Researcher: The target is a YrhB domain-containing protein from Chromobacterium violaceum, possibly just one domain of it: MKVEDALVMARDYIAKNIPPSSNGGRFVIVLDGIAEEDDGWFFPYQTEKFLETKDLQFSVVGNWPVFVSKDGRIGLRRFGAPFSPKLEE

The starting nanobody, numbered sequentially along its chain, is: QVQLVESGGGLVQSGDSLRLSCTASGRISSYSVVGWYRQAPGKRRELVADIIGEDGTNYADSVKGRFTISRDNTKDTVYLQMNSLKPEDTAVYYCNAKDLRRRRSYWGKGTQVTVSS

In silico complex, binder last:
């Protein structure tokens, strides 16, 4: 799997699974924050309005990045934690 | 390394359309993500639209339904069709090409778009 394919998957995952913030709008992947591990990629995301304004009232904290494994599994994964393919409901 | 040259900016009135072009000096298809950002006075540079591969388009909420990104790989060119322009669309518009594997990003010099009411 290529990182471009993983990015398409990660954007789709966010659109389907992570509802927009009530005051910050939809969530957008921070492209400059994409990190590669041996087994996949982390895709951090933040509200569109925070990225536009840097006004902290629109930011979210504690959200785990989307992780896409090189074998095609996807879910939320805390950096430094073991990957689990389960989606948290 | 790629050079990106934007064109098509200008001064227009609210409700008008413009089409921006970004021509790359190399193969635009070799980059992971290509797209458009904008920066208004006193604001940060923000994403307007980008495209991954052939059809992975993504738009800022503020431009959805009004702007369309497209690419022509035979001309190594990325377009931004901007319809129903508003004064808040006034900004310098920048073309960007990212190589995610090499973690490199290339920027054009920008083209000014000014929308008067």
């Amino acid at each position: 799997m290529k990182v471009e394919d993983a990015l398409v998957m990660a954007r789709d995952y966010i659109a389907k699974n992570i509802p927009p913030s009530s005051n910050g709008g939809r969530f957008v992947i921070v492209l400059d924050g994409i990190a590669e591990e041996d087994d996949g990629w982390f895709f951090p995301y933040q509200t569109e309005k925070f990225l536009e304004t840097k006004d902290l009232q629109f930011s979210v904290v504690g959200n785990w990045p989307v992780f896409v494994s090189k074998d095609g599994r996807i879910g939320l994964r805390r950096f430094g934690a073991p990957f689990s393919p389960k989606l948290e409901e | 390394q790629v050079q990106l040259v934007e064109s098509g900016g200008g001064l227009v009135q609210s409700g008008d359309s413009l089409r921006l072009s970004c021509t790359a000096s190399g193969r635009i298809s070799s980059y992971s993500v290509v797209g458009w950002y904008r920066q208004a006075p006193g604001k940060r540079r923000e994403l307007v639209a980008d495209i991954i591969g052939e059809d992975g388009t993504n738009y800022a909420d503020s431009v959805k339904g009004r702007f369309t990104i497209s690419r022509d790989n035979t001309k190594d060119t990325v377009y931004l069709q901007m319809n129903s322009l508003k004064p808040e669309d006034t900004a310098v518009y920048y073309c960007n090409a990212k190589d995610l594997r090499r973690r490199r990003s290339y920027w054009g010099k920008g083209t000014q778009v000014t929308v008067s009411s």

Modeller: All the structures and mutation effects here are computed predictions, not measurements.

Researcher: Is predicted binding gained or reduced with R101->D in the binder's CDR3?

Modeller: Reduced. R101 lies against the target's K2 and forms a salt bridge with its E4. Aspartate gives up both and sits near another negative charge, the target's E36. Elsewhere, the binder's N58 loses its hydrogen bond to the target's R26, and the binder's D61 lets go of the target's E48. Losing the salt bridge probably contributes. The starting design remains the baseline.

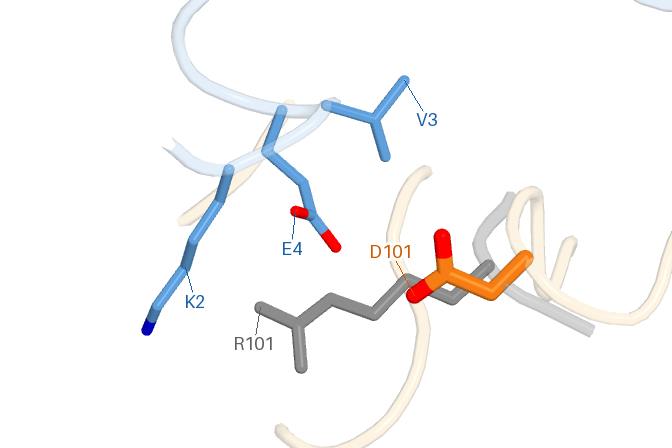
Binder mutation R101->D, with the old side chain gray, the new one orange and the target's K2, V3 and E4 blue. Each close-up shows one of several predicted models, with close polar atoms joined by dashes; the discussion ignores those that don't recur across predictions.

Researcher: Is the S32->R/N58->G mutant predicted to bind less or more avidly than the baseline?

Modeller: Far less avidly. In the baseline, S32 in CDR1 hydrogen-bonds to the target's E4, while N58 in CDR2 touches the target's R11 and hydrogen-bonds to its R26. The mutant has no reliable placement on the target. Arginine may be too bulky, or glycine may remove needed support, but the two effects can't be separated.

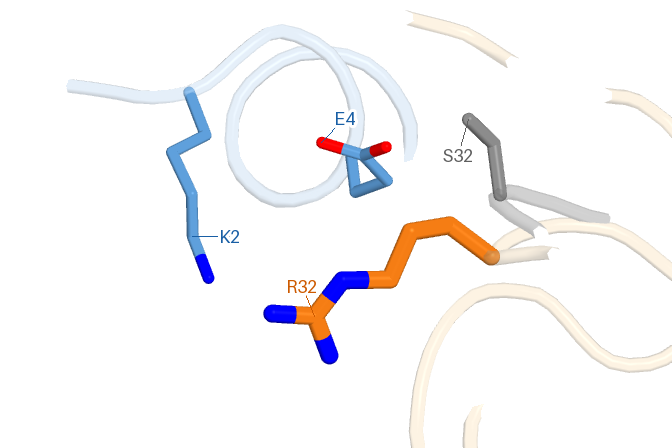
S32->R overlaid on the baseline pose, with the target's K2 and E4.

Researcher: Does L100->T give the target a stronger predicted partner?

Modeller: No, a much weaker one. L100 in CDR3 rests against the target's V3 and I34, and with threonine the binding position becomes uncertain. A shorter, more polar side chain presumably covers this hydrophobic patch poorly. The leucine stays.

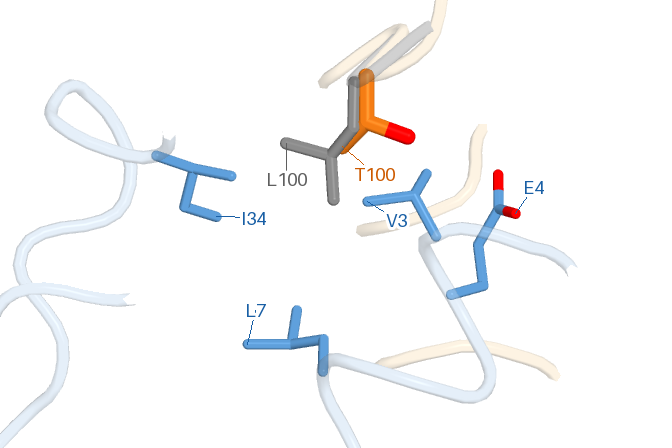
L100->T overlaid on the baseline pose, with the target's V3, E4, L7 and I34.

Researcher: Does D55->G in CDR2 raise or lower predicted binding?

Modeller: It raises it, and this mutant becomes the baseline. Neither residue makes a lasting contact with the target, so the contacts don't explain the gain. Glycine may ease the loop's turn, or shedding a negative charge may help against an acidic target.

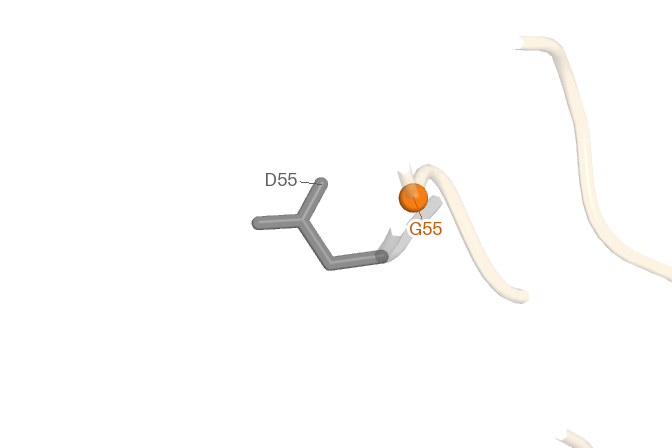
D55->G, with no target residue near enough to draw.

Researcher: Is the I52->T mutant expected to bind less or more avidly than that?

Modeller: Less avidly, so the baseline stands. I52 in CDR2 lies across the target's E4, L7, V8 and R11, along the face of a helix. Threonine keeps only V8, and the binder's E54 now comes near the target's like-charged D5. The smaller side chain seems to give up packing that nothing in this design replaces.

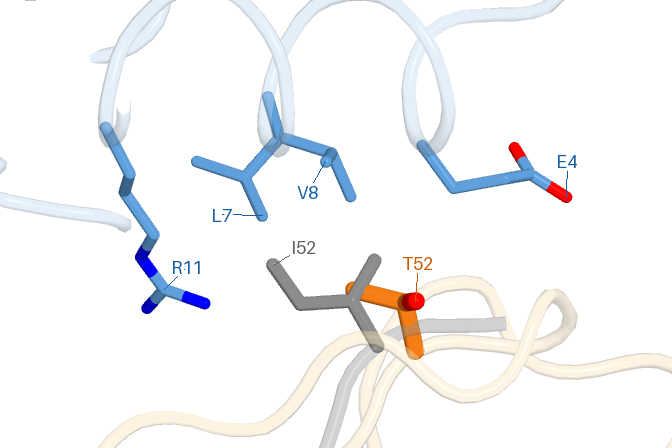
I52->T with the target's E4, L7, V8 and R11.

Researcher: Would G56->S make a stronger partner in the predictions?

Modeller: Yes, a stronger one, and it joins the baseline. Glycine at this CDR2 position only grazes the target's V8, whereas serine settles against it. Adding a small side chain plausibly fills a little space beside the helix.

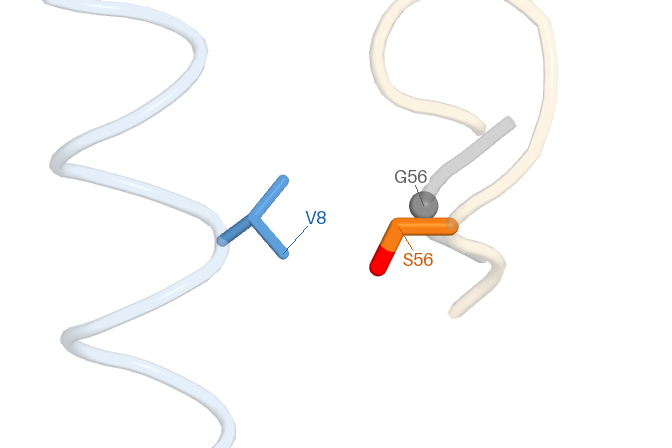
G56->S with the target's V8.

Researcher: Is modelled binding gained or reduced with I52->T/N58->F?

Modeller: Gained, and both mutations are carried forward. T52 only brushes the target's E4 and V8, but F58 spreads over its R11, R26 and V28. An aromatic ring suits that site, since it can lie against arginine side chains and a valine. The gain comes even though the binder's S32 loses its hydrogen bond to the target's E4, R101 its salt bridge to the same residue, and D61 its packing with the target's E48. Threonine alone was unfavorable earlier, so phenylalanine is the likelier source, though it isn't tested alone.

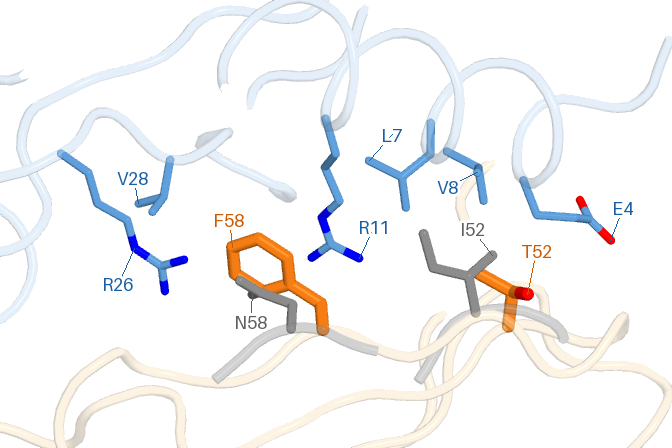
I52->T/N58->F with the target's E4, L7, V8, R11, R26 and V28.

Researcher: Is T52->Y/Y59->W predicted to bind less or more avidly than the baseline?

Modeller: Much less avidly, with no dependable pose. T52 sits lightly against the target's helix, and the binder's Y59 hydrogen-bonds through its backbone to the target's R26. Tryptophan could in principle keep a backbone bond, so crowding by tyrosine at 52 is a reasonable suspicion, but either enlargement could be responsible.

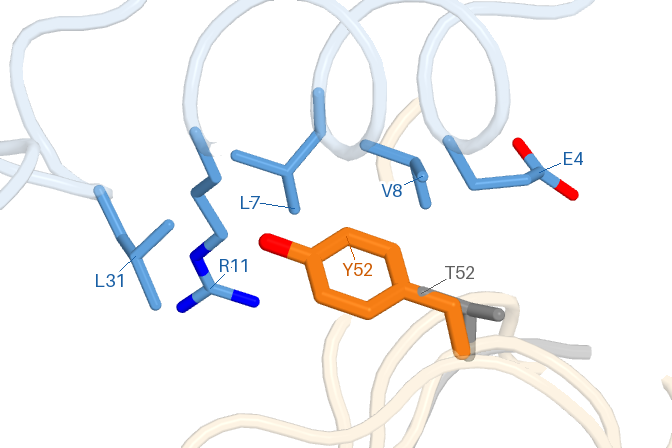
T52->Y overlaid on the baseline pose, with the target's E4, L7, V8, R11 and L31.

Researcher: Does S32->E/E54->Q give the target a stronger predicted partner?

Modeller: No, a roughly equivalent one, so the baseline is kept. The binder's E32 reaches the target's V3 as well as the E4 that serine touches. In CDR2, Q54 loses the salt bridge from E54 to the target's K2 and just skims its E4 and D5. The changes may offset each other, or each may matter little.

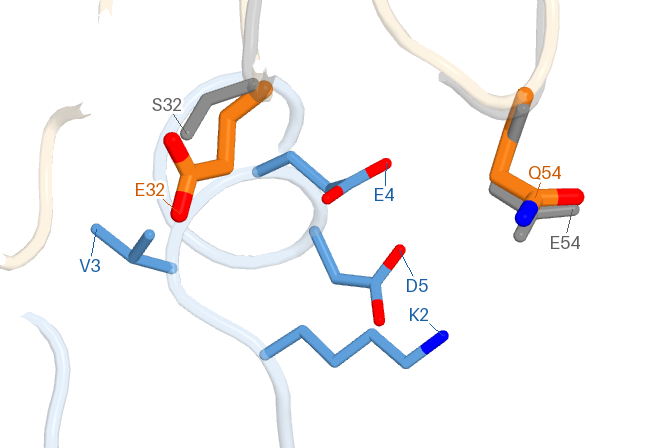
S32->E/E54->Q with the target's K2, V3, E4 and D5.

Researcher: Is predicted binding gained or reduced with V34->M/F58->N?

Modeller: Greatly reduced. The binder's position 34, in CDR1, has no consistent target contact as either valine or methionine. Asparagine at 58 keeps the target's R11 but loses the ring's contacts with R26 and V28. That fits an important role for F58, although methionine could also disturb the nanobody's own packing. Neither mutation is kept.

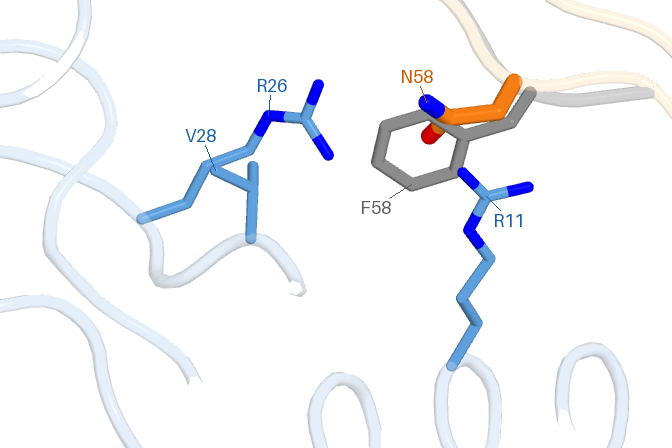
F58->N with the target's R11, R26 and V28.

Researcher: Should we expect S32->Y/D50->K to bind less or more avidly?

Modeller: Far less avidly, and the prediction can't settle on a complex. In the baseline, D50 in CDR2 forms a salt bridge with the target's R11, and lysine would put a positive charge there instead. Tyrosine also adds bulk where the binder's S32 meets the target's E4. The charge reversal is a plausible cause, but this pair doesn't isolate it.

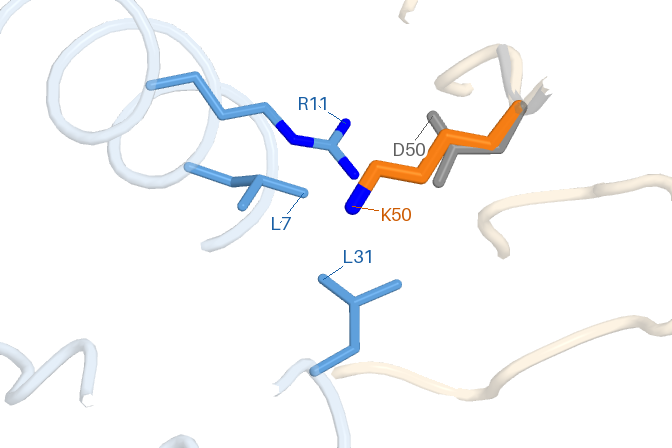
D50->K overlaid on the baseline pose, with the target's L7, R11 and L31.

Researcher: Would T52->R make a stronger partner, as modelled?

Modeller: No, a far weaker one, with no trustworthy placement. Threonine makes only glancing contact with the target's E4 and V8. Arginine might seem a match for E4, but it is long and would bring positive charge near the target's R11. Together with the tyrosine mutant, this suggests little room for large side chains at 52.

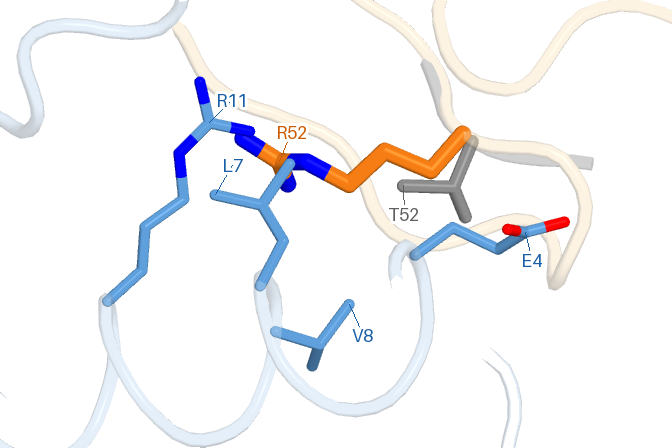
T52->R overlaid on the baseline pose, with the target's E4, L7, V8 and R11.

Researcher: Does predicted binding rise or fall with S32->P?

Modeller: It falls, so serine stays. Proline touches the target's E4 just as serine does, and the contacts offer no explanation. It may constrain the CDR1 backbone or offer a less suitable, nonpolar surface to the glutamate.

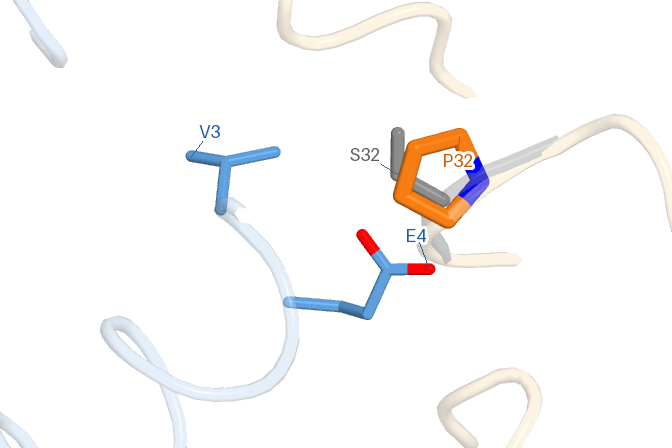
S32->P with the target's V3 and E4.

Researcher: Is Y59->T/R103->P predicted to bind less or more avidly than the baseline?

Modeller: Less avidly. T59 preserves the backbone hydrogen bond to the target's R26, while P103 in CDR3 loses the arginine's faint contact with the target's I34 and A35. So little changes at the interface that the cost may lie in the binder's own shape, from either the lost ring or the added proline. The baseline holds.

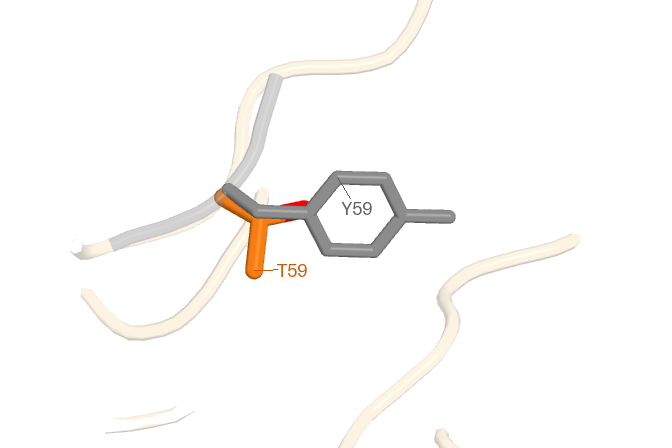
Y59->T, with no target residue near enough to draw.

Researcher: Does E54->S/R101->D give the target a stronger predicted partner?

Modeller: Yes, a stronger one, and it is the new baseline. The binder's S54 gives up the salt bridge to the target's K2 and lightly touches its D5. D101 trades a marginal contact with the target's V3 for a place near the like-charged E36. Those contacts don't account for the gain, and neither mutation can take the credit alone. Context matters, though: R101->D removed a salt bridge to the target's E4 in the starting design, whereas here that bridge is already gone.

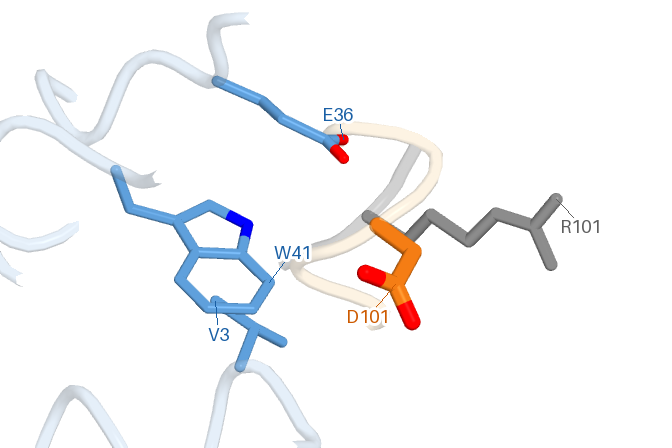
R101->D with the target's V3, E36 and W41.

Researcher: Is modelled binding gained or reduced with L100->V?

Modeller: Reduced, so leucine is retained. Valine still meets the target's V3 and I34, and the binder's D101 now rests against V3 too, but its S56 loses contact with the target's V8. Valine costs less than threonine did in an earlier baseline, which suggests that this patch needs a hydrophobic residue and also benefits from leucine's reach.

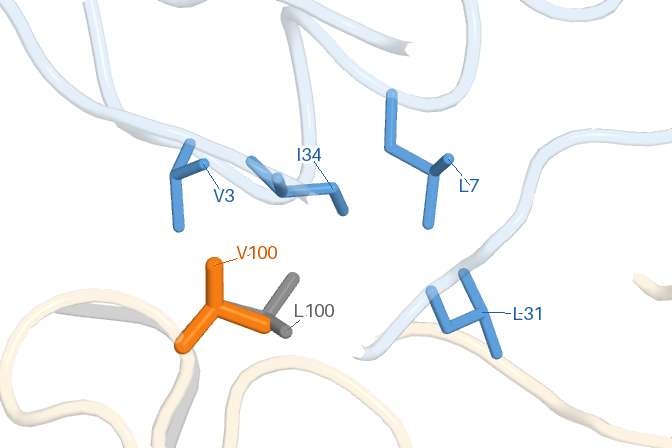
L100->V with the target's V3, L7, L31 and I34.

Researcher: Is the D50->Y mutant expected to bind less or more avidly?

Modeller: Far less avidly, and its position on the target is unresolved. Tyrosine removes the salt bridge to the target's R11 and introduces a large ring. As a single mutation, it shows that the prediction is sensitive to position 50 itself. Both this and the lysine mutant fit a need for a small, acidic residue there.

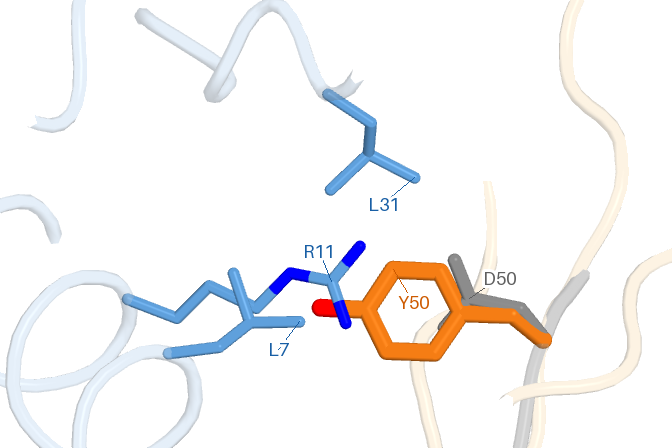
D50->Y overlaid on the baseline pose, with the target's L7, R11 and L31.

Researcher: Would S56->G/D101->N make a stronger predicted partner?

Modeller: No, about an equivalent one, and the baseline is unchanged. G56 loosens the contact with the target's V8. N101 removes the like-charge pairing with the target's E36 and brushes its V3, while the binder's S54 gains a hydrogen bond to the target's D5. Since serine at 56 helped earlier, a loss there may be balanced by these other changes.

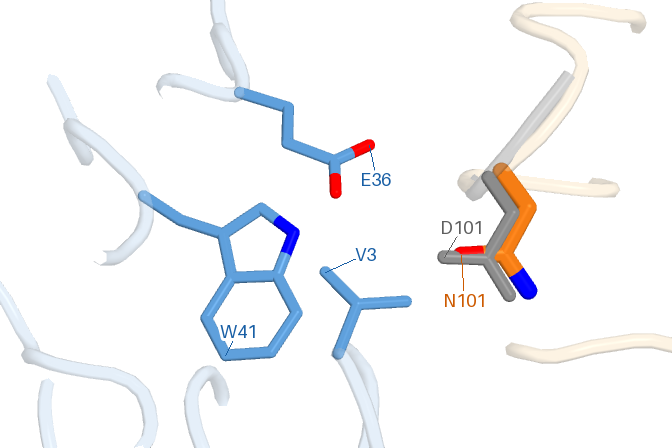
D101->N with the target's V3, E36 and W41.

Researcher: Is predicted binding gained or reduced with S32->A?

Modeller: Reduced. Alanine makes only slight contact with the target's E4, and new backbone hydrogen bonds to E4 from the binder's G53 and S54 don't make up for it. Alanine and proline both lose ground, while glutamate is tolerated alongside E54->Q, so a polar side chain may be preferred here. Serine stays.

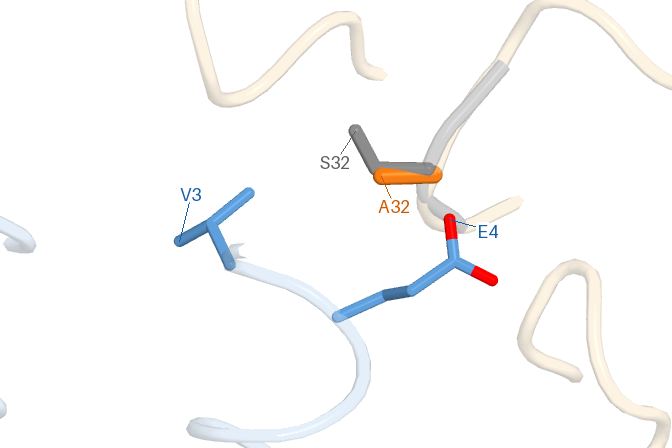
S32->A with the target's V3 and E4.

Researcher: Which design comes out best overall?

Modeller: The current baseline, which carries I52->T/E54->S/D55->G/G56->S/N58->F/R101->D. It is predicted to bind far better than the starting design, with a confidently modelled interface.

Its sequence is: QVQLVESGGGLVQSGDSLRLSCTASGRISSYSVVGWYRQAPGKRRELVADITGSGSTFYADSVKGRFTISRDNTKDTVYLQMNSLKPEDTAVYYCNAKDLDRRRSYWGKGTQVTVSS

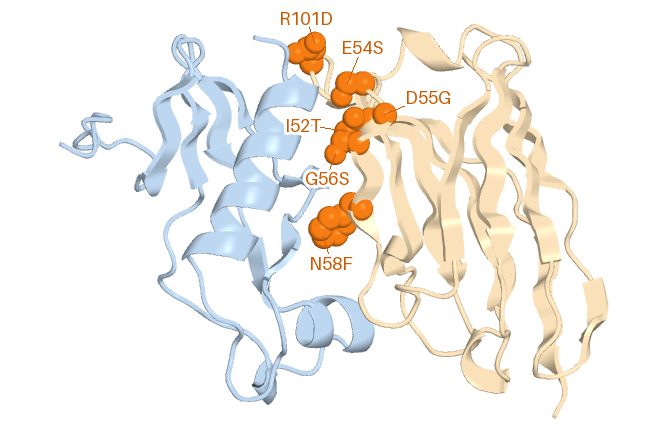
The final complex, with the target pale blue, the binder pale orange and side chains that differ from the start as orange spheres.

Researcher: What does this target want from a binder?

Modeller: The predictions favor a small acidic residue at binder position 50 to pair with the target's R11, and leucine at 100 to cover its V3 and I34. They also appear to favor an aromatic ring at 58 across the target's R11, R26 and V28. Along the target's helix, serine suits 32 beside E4 and 56 beside V8. Glycine is preferred to aspartate at 55, and threonine at 52 does well only in the company of F58.

The modelled interface also has salt bridges from the binder's K98 to the target's D32 and from its D61 to the target's R26, plus framework contacts from R44 and E46 around the target's E52. No mutant tests those positions.

The predictions argue against large side chains at 50 or 52, shorter ones at 100, and alanine or proline at 32. Charge pairing needs judging site by site: the bridge to the target's R11 looks central, while those to its K2 and E4 disappear in mutants whose predicted binding improves.